An arginine on the edge strand of a β-sheet is the landmark of this site, a positive charge beside a largely nonpolar face. It belongs to the target, an RHS repeat domain-containing protein from Paraburkholderia sediminicola.

Target sequence: MTDTNGARTLSFSTIGGKVRPTGSSGSLTSAFAWDAAGNLLGTSTSGRNATYSYDDTGRPITATVRTASAVTITSVQYADLDSLHPSMIAMPNKVQAFVYDANGNVTGFSELSTDDATGERGFNAKSSGWQMTIGARYDASNR

Starting 64-residue minibinder: MTERERVIALAERLAEENGLDVDVDAEPDDGEYVVEILVKNGTLRQIRDFIRALRANGFTNITI

That arginine is R137, and binder D29 and E32 form salt bridges with it. The binder's second strand pairs with the target backbone from M132 to Y138, while its second helix lies across target M88 and I134. All structures and outcomes here are computed rather than measured, with each effect resting on a predicted interface. Mutations always refer to the binder, and the starting design is the first running best.

## Trial 1

Y33W+T63S+I64L alters the second strand and the tail. Y33 and T63 make backbone hydrogen bonds to target Y138 and G135, while I64 rests on the target sheet around A97 and V99. The change is predicted to be neutral for binding. The backbone bonds survive, which may explain why thinner side-chain packing is tolerated.

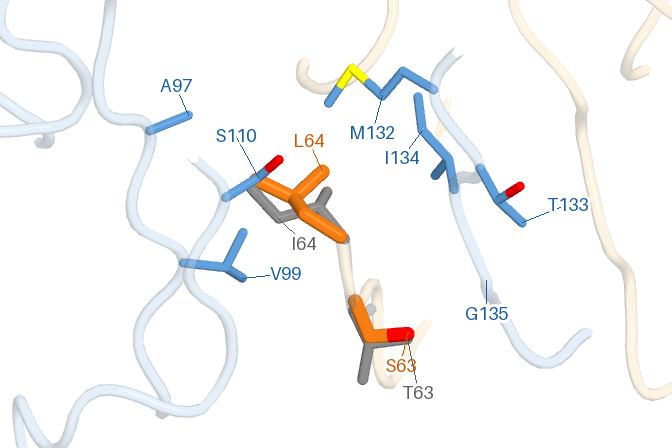
I64L+T63S near target A97, V99 and G135, with old side chains gray, new ones orange and target residues blue. In every panel, a dashed line is a polar contact in that particular model; the description keeps to bonds found in a majority of the models.

## Trial 2

The binder is altered by Y33W alone, enlarging a ring that touches target A140. Its predicted grip stays about as it was. The variant cannot be placed reliably on the target, so contacts offer no explanation.

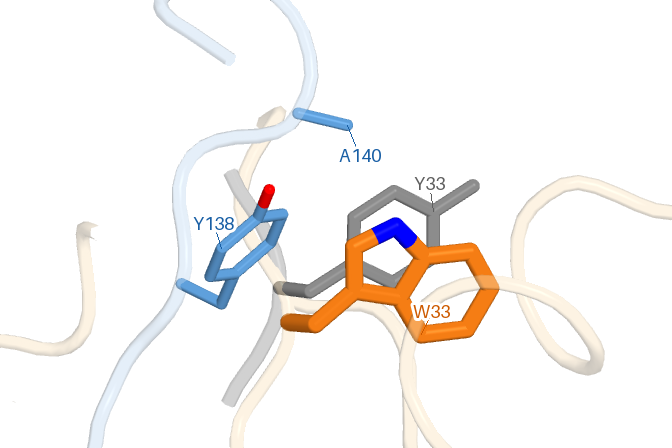
Y33W beside target Y138 and A140.

## Trial 3

In I37V+G42L+I47S+L54I, strand residue I37 pairs with target I134, and helix residue I47 lies against target M88, W130 and M132. G42 and L54 graze target K126 and I134, respectively. This binder is predicted to underperform the running best. Its placement is uncertain. Serine plausibly suits the nonpolar patch poorly, but no mutation is isolated.

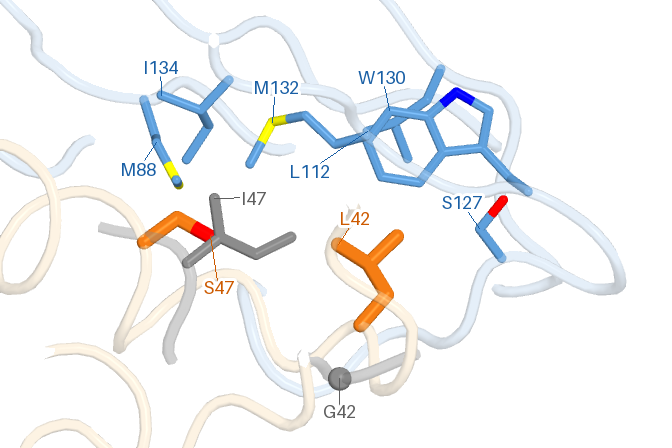
G42L+I47S near target M88, W130 and M132.

## Trial 4

V34S+L38F+R55E+G58E changes L38, a strand residue touching target Q131, along with residues at the interface's fringe. The resulting binder is expected to perform like the running best. F38 meets target T133 instead and E55 has no lasting partner, suggesting an exchange of minor contacts.

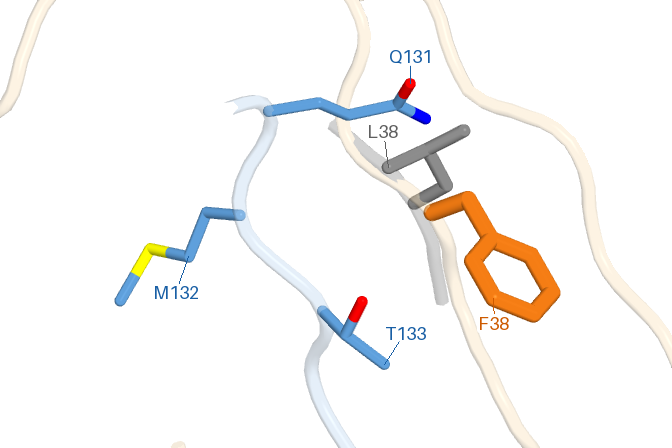
L38F beside target Q131, M132 and T133.

## Trial 5

K40I replaces a loop lysine that brushes target Q131. Relative to the running best, it is predicted to bind about the same. Isoleucine makes equally little contact, so its nonpolar surface probably goes unused.

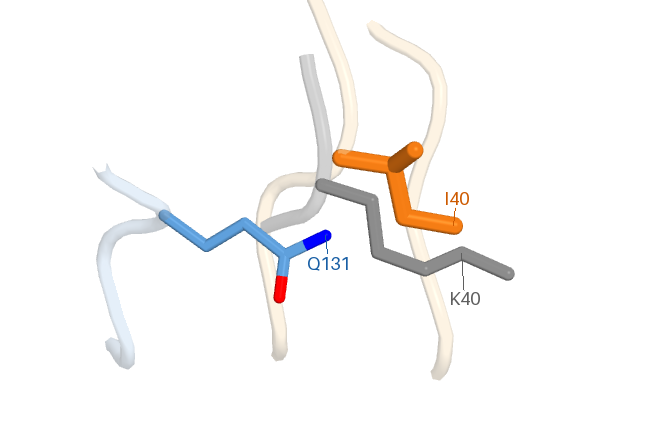
K40I near target Q131.

## Trial 6

L10Y+Y33W+R45W+R48A involves both helices and the pairing strand. L10 and Y33 contact target Y138, R45 skims target F123, and R48 hydrogen-bonds to target Q77. The change is neutral for modelled binding. W45 settles against target Q77, F123 and N124, while A48 gives up the hydrogen bond, so gains and losses may cancel.

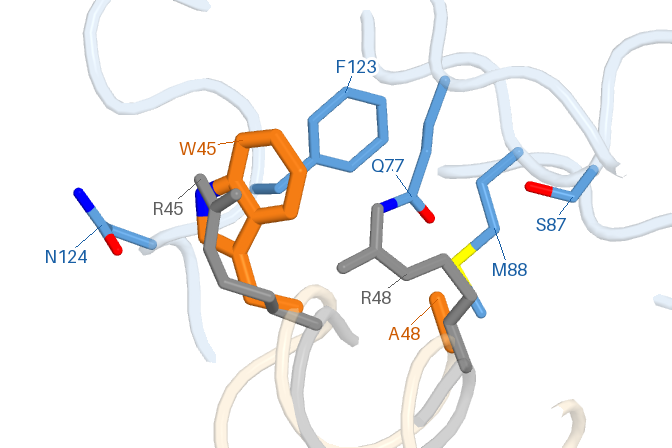
R45W+R48A near target Q77, M88, F123 and N124.

## Trial 7

The binder is altered by L38E+L44F+R45N. L38 touches target Q131; at the start of the second helix, L44 meets target M88 and V95, and R45 hardly engages. The predicted grip tightens, making this the running best.

F44 reaches into a pocket lined by target V95, L112, T114, F123 and A125, and N45 hydrogen-bonds to target Q77 and N124. Both also bond to the target loop's backbone, while E38 stays against Q131. A ring filling the pocket, with an amide securing its polar rim, is a likely reason, though this trial cannot divide the credit.

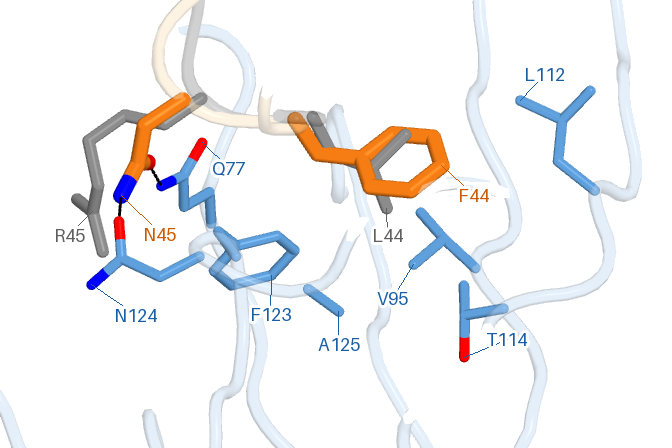
L44F+R45N among target Q77, V95, L112, F123 and N124.

## Trial 8

In E3D+E32N+V39A+R48V, E32 holds a salt bridge to target R137, while E3, V39 and R48 touch target A140, I134 and Q77, respectively. This binder falls short of the running best in predicted binding. N32 loses the salt bridge, A39 no longer reaches I134, and V48 shifts to target M88. Any of these could contribute.

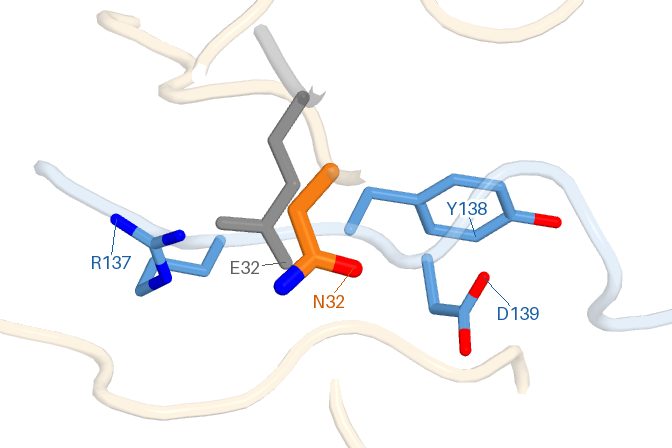
E32N beside target R137, Y138 and D139.

## Trial 9

I64L changes the terminal residue, which now leans only on target M132. The binder bearing it is predicted to outperform the running best and takes its place. L64 adds target A97, F98 and V99, probably because branching farther from the backbone fits this patch. The same mutation showed no benefit in trial 1, so context appears to matter.

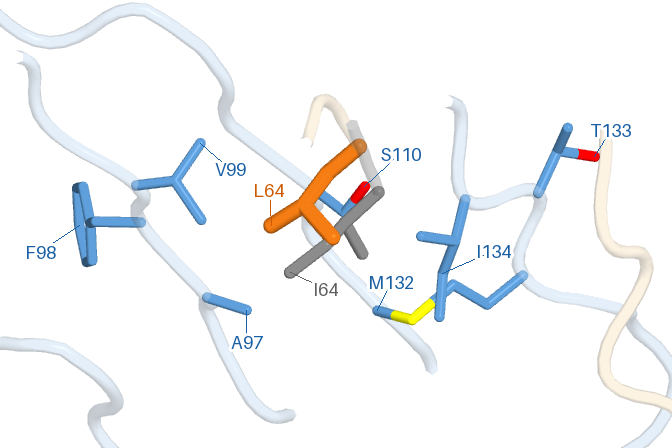
I64L against target A97, F98, V99 and M132.

## Trial 10

Y33W+F44L+T63S+L64I alters the pocket residue F44, the sheet contact L64, and the backbone-paired Y33 and T63. Relative to the running best, predicted binding is far worse. L44 loses much of the pocket, and I64 leaves target F98 and V99. Poorer nonpolar packing is a plausible cause, with the other mutations possibly contributing.

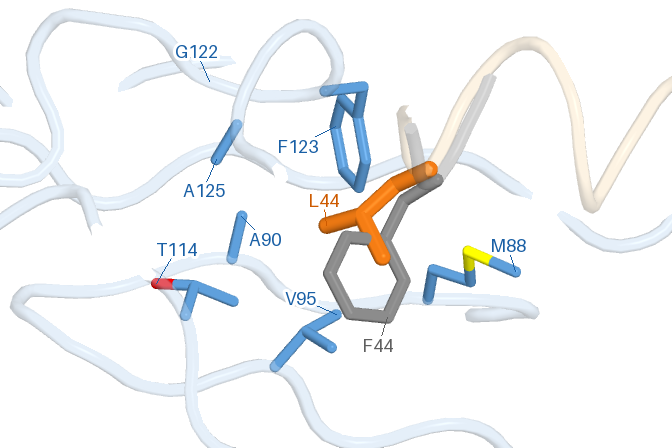
F44L among target M88, V95, T114 and F123.

## Trial 11

F44L alone removes the ring nestled among target M88, V95, L112, F123 and their neighbours. The change hurts predicted binding. Leucine keeps the backbone bonds to target F123 and A125 but makes close side-chain contact only with V95 and F123. This suggests that the ring's size and shape matter in themselves.

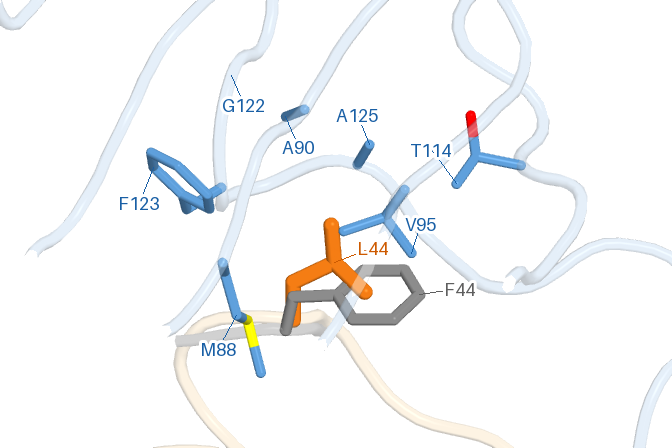
F44L near target M88, V95, F123 and A125.

## Trial 12

The binder is altered by F44L+R48Q+I62V, where F44 fills the pocket, R48 touches target Q77, and loop residue I62 skims target V99. Its modelled grip loosens. Q48 gains a hydrogen bond to target S87, but the pocket is underfilled and binder L64 loses sheet contacts. F44L could account for the decline by itself.

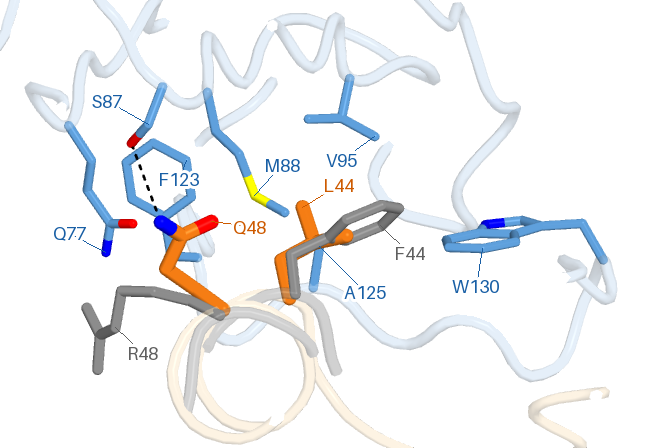
F44L+R48Q near target Q77, S87, V95 and F123.

## Trial 13

N45Q lengthens the amide side chain that hydrogen-bonds to target Q77 and N124. This binder underperforms the running best in computed binding. Q45 keeps the Q77 bond but loses N124, and binder L64 slips off target M132. Asparagine's shorter reach seems better matched to the pocket's rim.

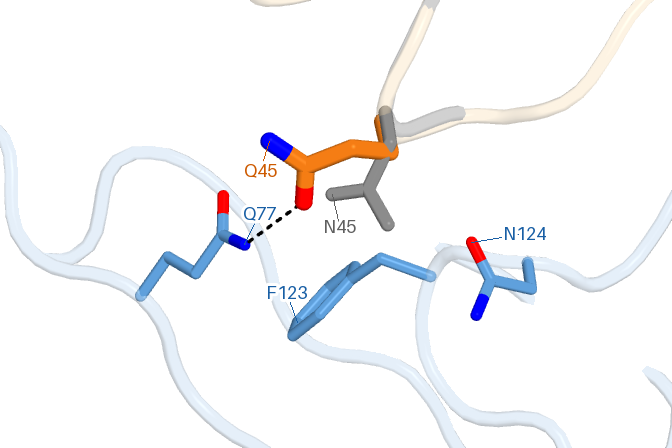
N45Q beside target Q77, F123 and N124.

## Trial 14

Y33W+F44L changes the ring beside target A140 and the ring in the pocket. The binder bearing both is predicted to fall far below the running best. L44 again makes sparse contact, W33 leans on target Y138, and binder E32 loses packing against target R137 and Y138. The drop exceeds that of F44L alone, so tryptophan appears costly here despite its earlier neutrality.

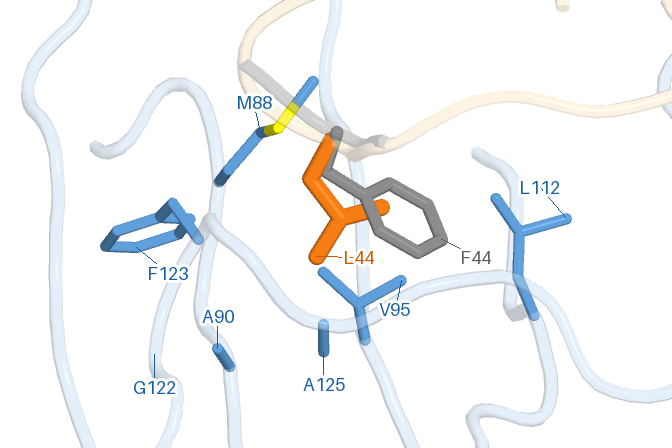
F44L among target M88, V95, L112 and F123.

## Trial 15

Y33W+F44L+T63S repeats that pair and trims T63, which bonds to the backbone of target G135. Relative to the running best, it is expected to bind far worse. L44 touches just target V95 and W130, without its backbone bonds, and S63 keeps only its backbone pairing. The pair already fares badly, leaving serine's share unclear.

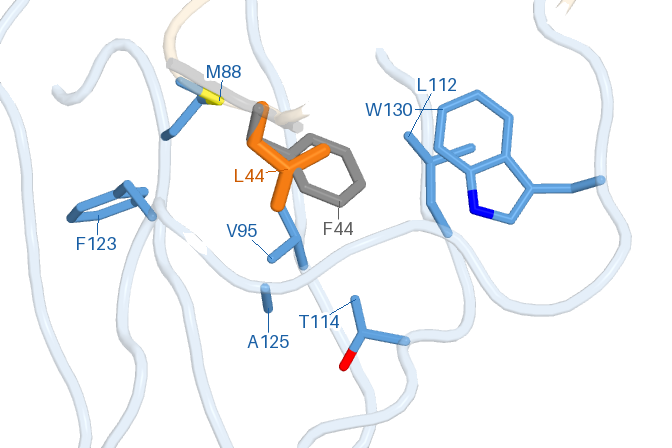
F44L near target V95, F123 and W130.

## Trial 16

In E3L+E38P+N41D+R48Q, E3 touches target A140, E38 grazes the edge strand, loop residue N41 has no regular partner, and R48 meets target Q77. The change helps predicted binding and becomes the running best.

D41 forms a salt bridge with target K126, P38 rests against target T133, L3 stays on A140, and Q48 makes only light contact. The new charge pair is an attractive explanation, but it is not tested alone.

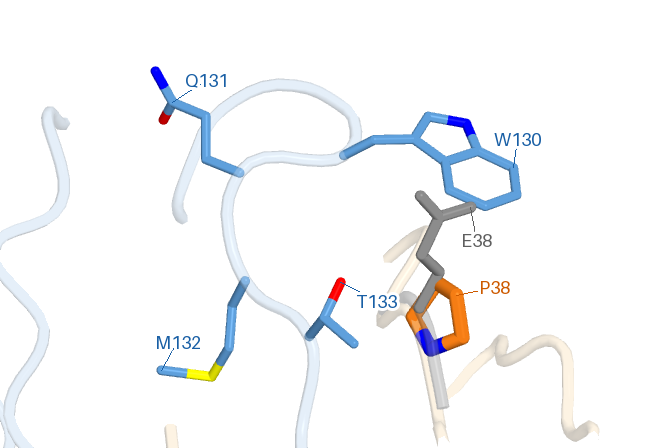
E38P beside target Q131, M132 and T133.

## Trial 17

The binder is altered by Y33W+E36V+F44V+Q48T. Y33 pairs with target Y138 and F44 occupies the pocket, while E36 and Q48 sit lightly against the target. The predicted grip loosens greatly. No dependable bound structure emerges, though valine being too small for the pocket would fit the leucine results.

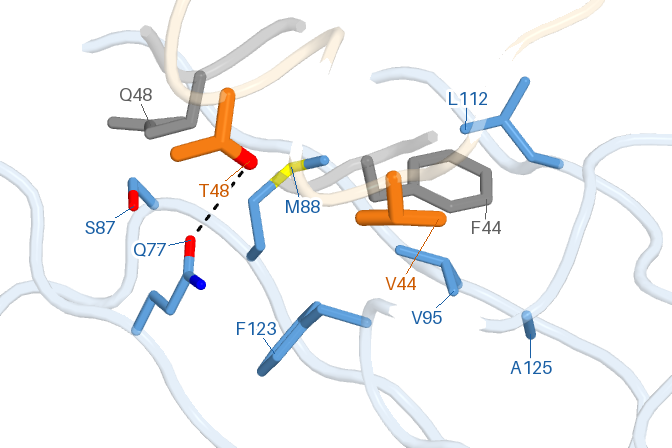
F44V+Q48T near target Q77, M88, V95 and F123.

## Trial 18

E36L+N61D changes a strand residue skimming target T133 and I134 and a loop residue lying against target R137. This binder is predicted to outperform the running best and replaces it. L36 remains peripheral, and D61 still touches R137 without a salt bridge. Negative charge near the arginine may help, but the contacts do not explain the gain.

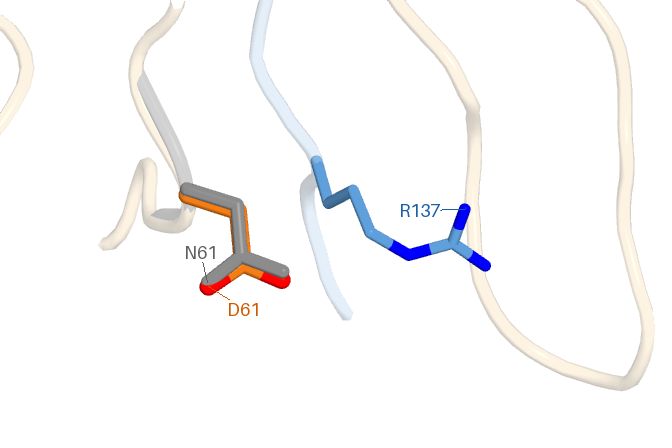
N61D beside target R137.

## What this target wants

The overall best design carries E3L+E36L+L38P+N41D+L44F+R45N+R48Q+N61D+I64L. Its interface is confidently modelled, and it is predicted to bind far better than the start.

Final sequence: MTLRERVIALAERLAEENGLDVDVDAEPDDGEYVVLIPVKDGTFNQIQDFIRALRANGFTDITL

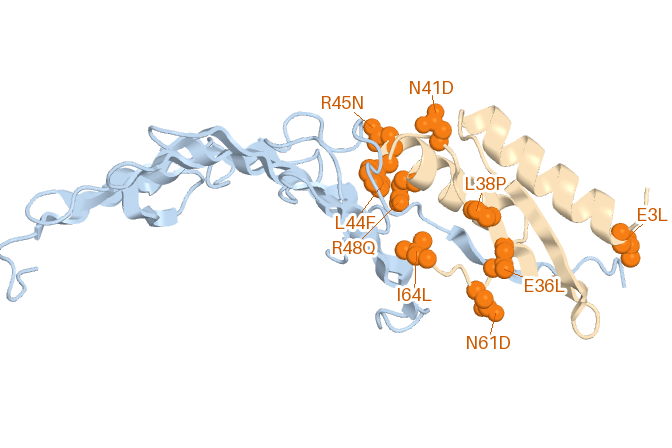
The whole final complex, with the target pale blue, the binder pale orange and side chains that differ from the start as orange spheres.

The predictions favor a binder that pairs its backbone with the target's edge strand through positions 33, 35, 37 and 39, and covers target M88, I134 and Y138 with nonpolar side chains. The clearest preferences, each supported by a single mutation, are phenylalanine at binder position 44 for the pocket, asparagine at 45 for target Q77 and N124, and leucine at 64 for the sheet.

Less certainly, the predictions favor acidic residues at binder positions 32 and 61 near target R137, and at 41 near target K126. They argue against shrinking F44, lengthening N45, or adding W33 when the pocket is underfilled. Trimming binder V39 or making I47 polar also warrants caution, although neither is tested alone.